# Designing an antibody Fv against a polymerase beta nucleotidyltransferase domain-containing protein

The target is a polymerase beta nucleotidyltransferase domain-containing protein from Ignavibacteria.

Target sequence: MKDERLNNIVKILIDKLHPKKLILFGSRGKEVASFNSDYDIAVDTNQISIREKRELKEKIDEIIGLHKFDLVFLKEVEKGFADLIQKTGKVIYER

Starting heavy (HC) and light (LC) chains, each numbered sequentially: VH: EVQLQQSGAELVKPGASVKLSCTSSGFDYDLFYMQWVKQRPEEGLEWIGRIFFYTGETKYDPKFQGKATITVDTSSNTAYLQLNSLTSEDTALYYCTRQEILETYTLDYWGQGTLVTVSA VL: DIQMTQSPASLSASVGETVTITCRASGNIGYRLSWFQQKQGKSPQLLVYSTDNLEDGVPSRFSGSGSGTQYSLKINSLQPEDFGTYYCQHNYGTPLTFGGGTKLEIK

Folding the sequences together gives this model.
Amino acid sequence: MKDERLNNIVKILIDKLHPKKLILFGSRGKEVASFNSDYDIAVDTNQISIREKRELKEKIDEIIGLHKFDLVFLKEVEKGFADLIQKTGKVIYER
Amino acid sequence: EVQLQQSGAELVKPGASVKLSCTSSGFDYDLFYMQWVKQRPEEGLEWIGRIFFYTGETKYDPKFQGKATITVDTSSNTAYLQLNSLTSEDTALYYCTRQEILETYTLDYWGQGTLVTVSA
Amino acid sequence: DIQMTQSPASLSASVGETVTITCRASGNIGYRLSWFQQKQGKSPQLLVYSTDNLEDGVPSRFSGSGSGTQYSLKINSLQPEDFGTYYCQHNYGTPLTFGGGTKLEIK
């Protein structure tokens, strides 16, 4: 696999969240450089606690080093944004 | 380079079960789906189901619920399709296929097919 | 579950002609449609994924298009090696159903 960090992140998300779906998304166009995340992933899963989110972020931080990671919980964001991600993003895992 | 090698042809009696294998070589990771596809003589392709190697999670077409069971042995990179309670309608060529979904470029791999003949 | 209706079921054409094969989904599949070619006695091979992306090594005379529930595969300037059976398949969720196939015969 070309991107070992992405593979490891996906495994962590599957193992910890048992999601229905994972979507890879990200900013398009070079004019929006302020959203310069290397990994933008949306997850369709049941809501987890703030403590669980913090623990998950810490585990992923061990993998990503200096890269940026953005995790979006589809059930927790504005419906318009969730709909946009689902319309335009690449589904990379689906239960 | 990924290659999918399927087990040999089977001649079986009605009511029996058969277990087909599909061995993958050339990959050393488990974030992929293995799928099984049925093709009866002179007919189209039917999707049977899939298994995600990392989790072992399976999904089936409802038409194959109870008929088919898909399993994996990750230590040998082998997926299995078990077909139960065989009838003449199960006489077909069975393919395994492995599709990558994490890459921009989709690589598509198919086994050579295993012929199952159900004959009294 | 989403069903795929593929047409025509068979098609005869001459070398050099342009043909179009269509697939209609019973529900919106969000561009998640692939096209496969199967030559007699061989395994299917992927031609097009995600509606209009050619698999590596596929000649540019093949092209896909469509949206929503209606999708097409176009083959420009048919060659002798293009005969065989073509299938569409969606992957918008399980089951990942195939169309019924189109047998392309070269005159």

All structures and binding outcomes here are computed predictions, not measurements.

## HC CDR3 and LC CDR1

Step 1, HC T104R/Y105N, gives a better predicted binder than the starting design and becomes the template, the design on which further mutations are made. HC Tyr105 has no stable contact, whereas Asn packs against target Lys90 and hydrogen-bonds to the Val91 backbone. HC residue 104 only grazes Lys90 either way. The small amide plausibly suits an exposed strand edge, although neither mutation is tested alone.

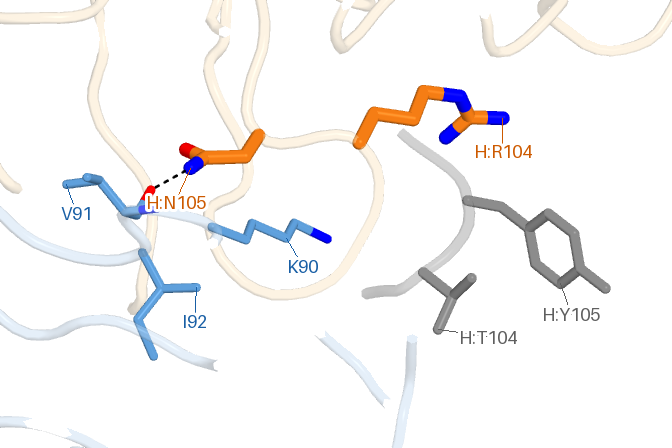
HC T104R/Y105N beside target Lys90, Val91 and Ile92, with the old binder overlaid on the new pose, old side chains gray, new ones orange and target residues blue. Only one of the repeated predictions is pictured each time, with dashes for its possible hydrogen bonds; the text goes by what most predictions agree on, which may be fewer bonds.

In step 2, LC G30R is predicted to be tolerated, without gain, so the template stands. Gly brushes target Lys87, and Arg merely brushes Gln86 as well. Elsewhere, HC Asp28 gains a salt bridge to target Lys2, while LC Tyr31 and Arg32 lose contacts.

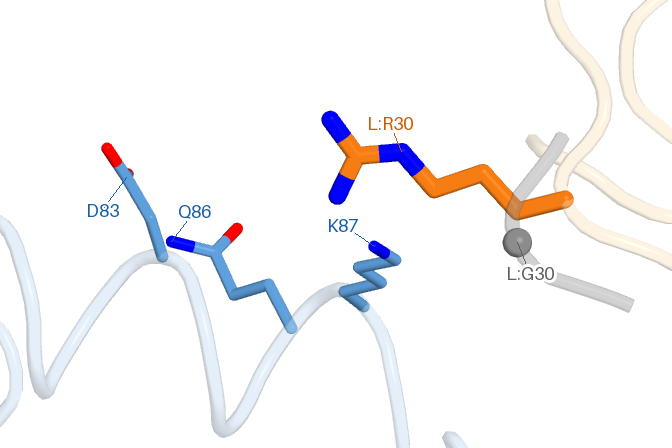
LC G30R near target Asp83, Gln86 and Lys87.

## The helix face and its surroundings

Step 3, HC Y54W/E103Y, produces a far poorer predicted binder, with no reliable placement on the target. In the template, HC Tyr54 lies against target Lys11, Ile14 and Asp15 and hydrogen-bonds to Asp15. HC Glu103 touches target Met1 and makes a backbone hydrogen bond to Lys90. Trp lacks the Tyr hydroxyl, but either mutation could be responsible.

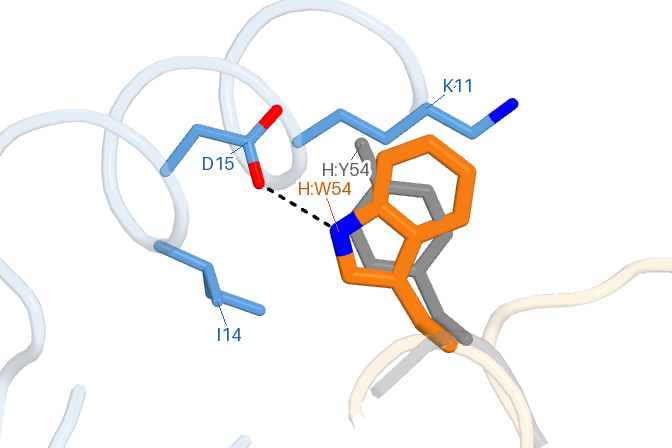
HC Y54W with target Lys11, Ile14 and Asp15.

HC L31T/F52H, step 4, is predicted to be severely damaging, and the docking becomes uncertain. HC Leu31 normally rests on target Asn7, Val10 and Lys11, and HC Phe52 on Ile14 and Tyr93. Both replacements are smaller and more polar, which probably weakens this hydrophobic packing.

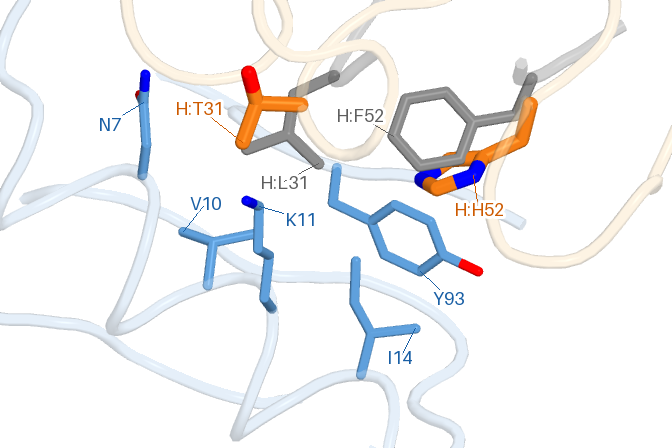
HC L31T/F52H with target Asn7, Val10, Lys11, Ile14 and Tyr93.

Step 5, LC T51N/G93R, leaves predicted binding about unchanged and is not kept. LC residue 51 loses its slight contact with target Lys30, as do closer contacts there from LC Ser50 and Tyr31. LC Arg93, like Gly, only skims target Glu94, forming no salt bridge despite its complementary charge.

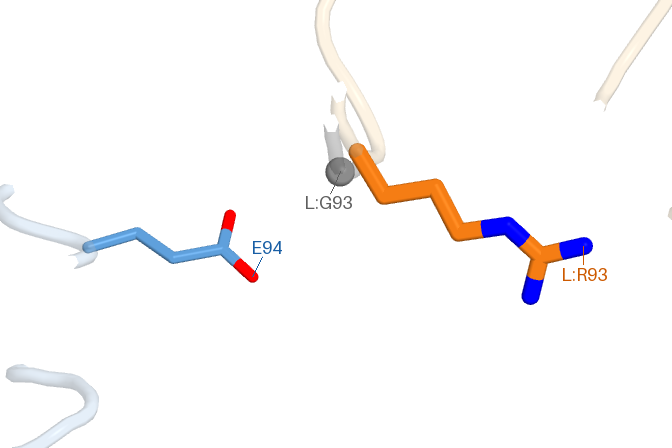
LC G93R near target Glu94.

Step 6 combines HC L31W with LC Y92F and yields a much poorer predicted binder that has no dependable pose. LC Tyr92 is only marginally in contact with target Gln86 and Glu94. Suspicion therefore falls on HC Trp31, which may be too bulky for the place Leu occupies against the helix.

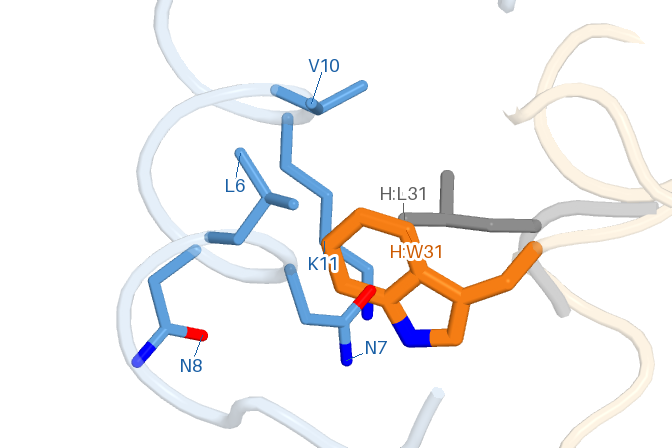
HC L31W, overlaid on the template pose, with target Leu6, Asn7, Val10 and Lys11.

In step 7, HC I101N with LC N53Y is predicted to be highly damaging, leaving the complex unresolved. The template's HC Ile101 packs against target Ile92, while LC Asn53 just reaches target Lys30. Putting a polar amide into a nonpolar contact is the likelier cause, though the pair is not separated.

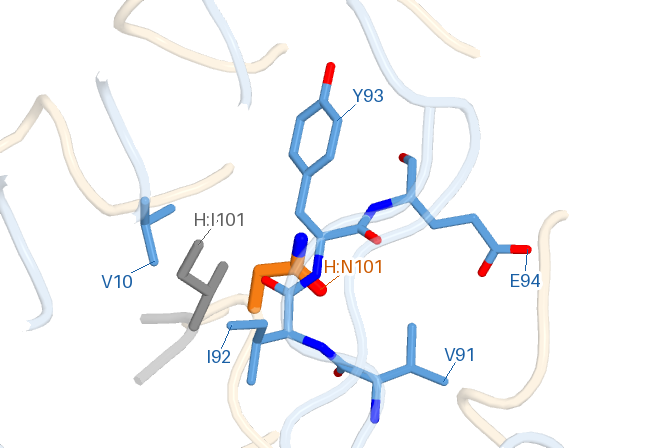
HC I101N, overlaid on the template pose, with target Val10, Val91, Ile92 and Tyr93.

A far poorer predicted binder also results from step 8, HC F52W with LC N53W, again without a trustworthy pose. The larger ring may not fit where HC Phe52 meets target Ile14 and Tyr93. However, both this step and the last put an aromatic residue at LC 53, so that position cannot be cleared.

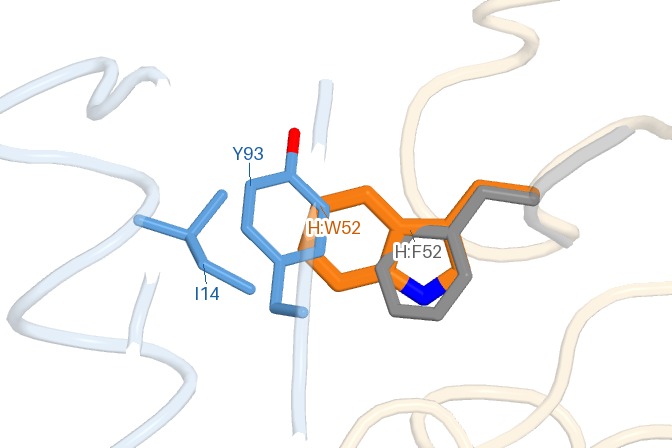
HC F52W, overlaid on the template pose, with target Ile14 and Tyr93.

## The rim of HC CDR1 and CDR2

Step 9, HC T55S, is predicted to be severely damaging, and no convincing complex emerges. HC Thr55 makes only glancing contact with target Ile14. The contacts do not explain why removing a methyl group costs so much.

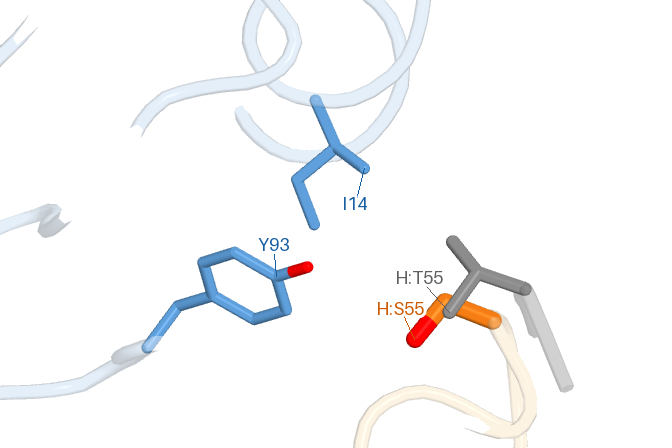
HC T55S near target Ile14 and Tyr93.

Step 10, HC Y29S, is predicted to be advantageous and becomes the template. Both Tyr and Ser scarcely touch target Asn7, and LC Tyr31 and Ser50 lose their contacts around target Lys30. The ring appears dispensable, but no new interaction accounts for the gain.

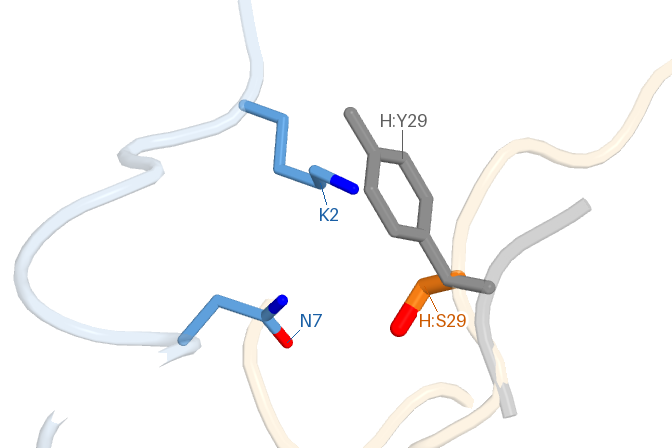
HC Y29S near target Lys2 and Asn7.

Step 11 pairs HC T55R with LC Y92N, giving a better predicted binder that is carried forward. Where Thr only grazes the target, HC Arg55 packs against Ile14 and His18 and hydrogen-bonds to His18. HC Glu57 also gains a hydrogen bond to His18, while LC residue 92 loses its faint contact with target Glu94. A long side chain with a polar tip seems to suit this rim, though LC Asn92 may contribute.

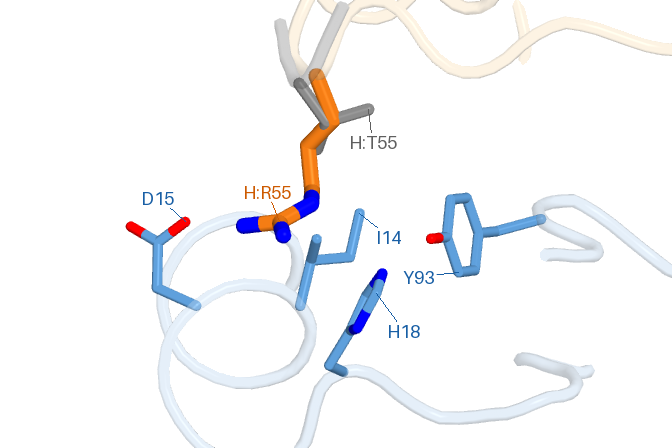
HC T55R with target Ile14, Asp15, His18 and Tyr93.

## Contacts along the helix and strand

HC L102I/N105L, step 12, makes a much poorer predicted binder. HC residue 102 shifts from target Leu6 and Asn7 to Leu6 and Val10. HC Leu105 gives up the packing on target Lys90 and Ile92 and the hydrogen bond to Val91, which its nonpolar side chain cannot supply. Several HC CDR2 contacts also disappear, suggesting a wider disturbance.

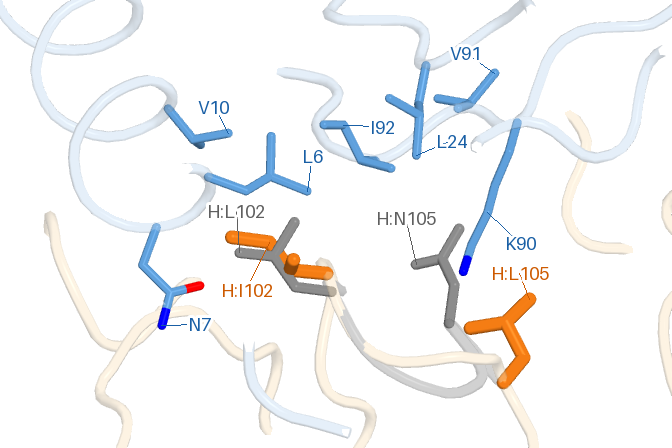
HC L102I/N105L with target Leu6, Asn7, Val10, Lys90, Val91 and Ile92.

In step 13, HC D30V/R55F is predicted to be strongly damaging, with no credible binding mode. Val cannot reproduce the salt bridge from HC Asp30 to target Lys11, nor Phe the hydrogen bond from HC Arg55 to target His18. Either loss could matter.

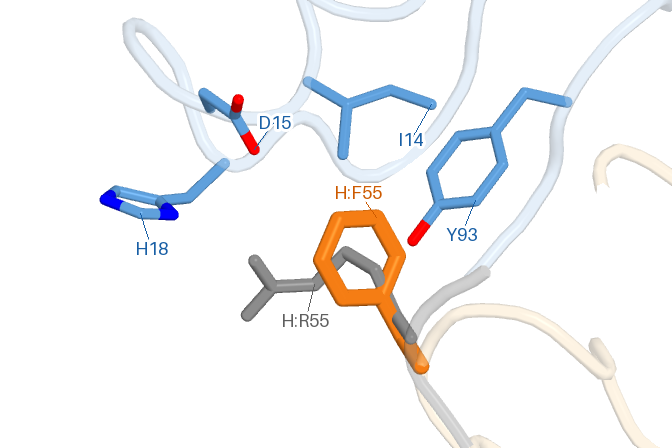
HC R55F with target Ile14, Asp15, His18 and Tyr93.

Step 14, HC E103W with LC R32V, is a far poorer predicted binder. HC Trp103 packs on target Met1 but loses the backbone hydrogen bond to Lys90. LC Arg32 hydrogen-bonds to the backbone of target Gln86 and Gly89 and packs on Val91, whereas Val touches only Lys90. New bonds to target Glu94 from HC Lys59 and LC Thr94 apparently fail to compensate.

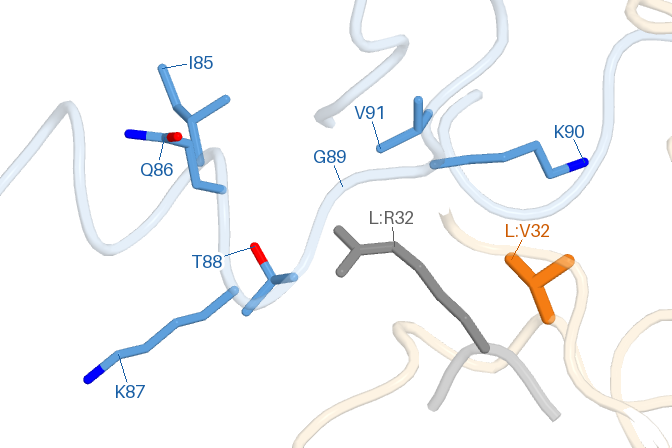
LC R32V with target Gln86, Gly89, Lys90 and Val91.

For step 15, HC Y54D, the prediction is severe damage. Asp keeps none of the contacts that Tyr makes with target Lys11, Ile14 and Asp15. This single mutation isolates the position: losing the ring and hydroxyl probably costs both packing and hydrogen bonding, and the carboxylate may repel Asp15.

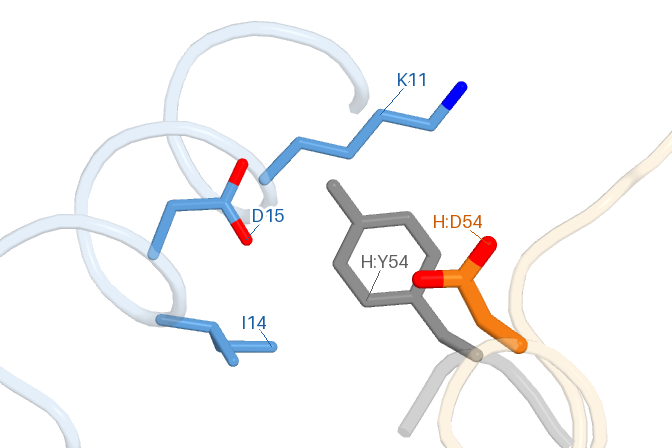
HC Y54D with target Lys11, Ile14 and Asp15.

Step 16, HC L102F with LC G93K, gives a much poorer predicted binder. HC Phe102 keeps the contacts with target Leu6 and Asn7 and adds Val10, Ile92 and a backbone hydrogen bond to Lys90, but HC Asn105 loses Ile92. LC Lys93 only skims target Glu94, like the tolerated Arg in step 5. Crowding by Phe is a possible explanation, and the added contacts bring no predicted benefit.

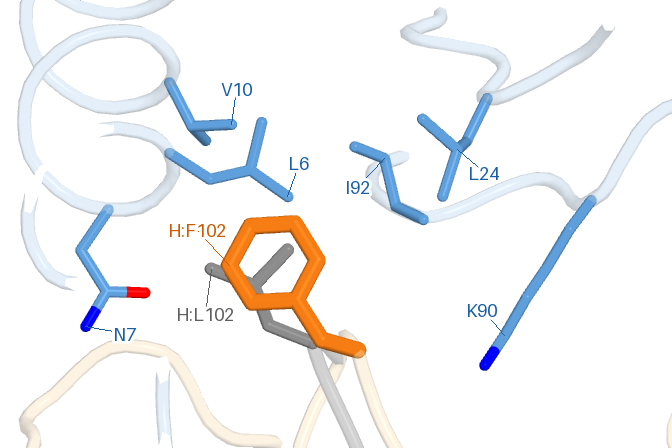
HC L102F with target Leu6, Asn7, Val10, Lys90 and Ile92.

## What the target asks of a binder

The best design is the step 11 template, carrying HC Y29S/T55R/T104R/Y105N and LC Y92N. It is a far better predicted binder than the starting design, with a confidently modelled interface.

Final sequences: VH: EVQLQQSGAELVKPGASVKLSCTSSGFDSDLFYMQWVKQRPEEGLEWIGRIFFYRGETKYDPKFQGKATITVDTSSNTAYLQLNSLTSEDTALYYCTRQEILERNTLDYWGQGTLVTVSA VL: DIQMTQSPASLSASVGETVTITCRASGNIGYRLSWFQQKQGKSPQLLVYSTDNLEDGVPSRFSGSGSGTQYSLKINSLQPEDFGTYYCQHNNGTPLTFGGGTKLEIK

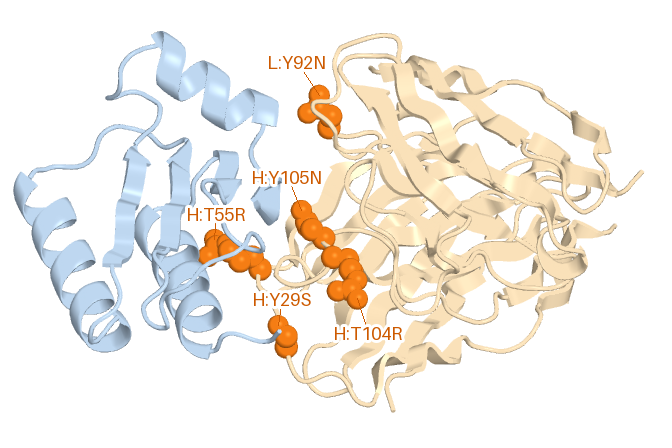
The final complex, with the target pale blue, the binder pale orange and side chains that differ from the start as orange spheres.

On the target helix from Leu6 to Asp15 and nearby Ile92 and Tyr93, the predictions favor closely fitted hydrophobic residues: HC Leu31, Phe52, Ile101 and Leu102, plus Tyr54 with its hydrogen bond. Polar partners surround them: HC Asp28 and Asp30 for target Lys2 and Lys11, and HC Arg55 and Glu57 for His18. The target backbone from Gln86 to Glu94 takes hydrogen bonds from HC Tyr33, Arg50, Glu103 and Asn105 and LC Arg32. HC 29 does better with small Ser than with Tyr.

The predictions disfavor enlarging the hydrophobic residues or making them polar, replacing hydrogen-bonding side chains with nonpolar ones, and putting Asp at HC 54 or Ser at HC 55. Added positive charge at LC 30 or 93 shows no benefit. Most mutations are tested in pairs, so the evidence on individual residues is firmest at HC 29, 54 and 55 and LC 30.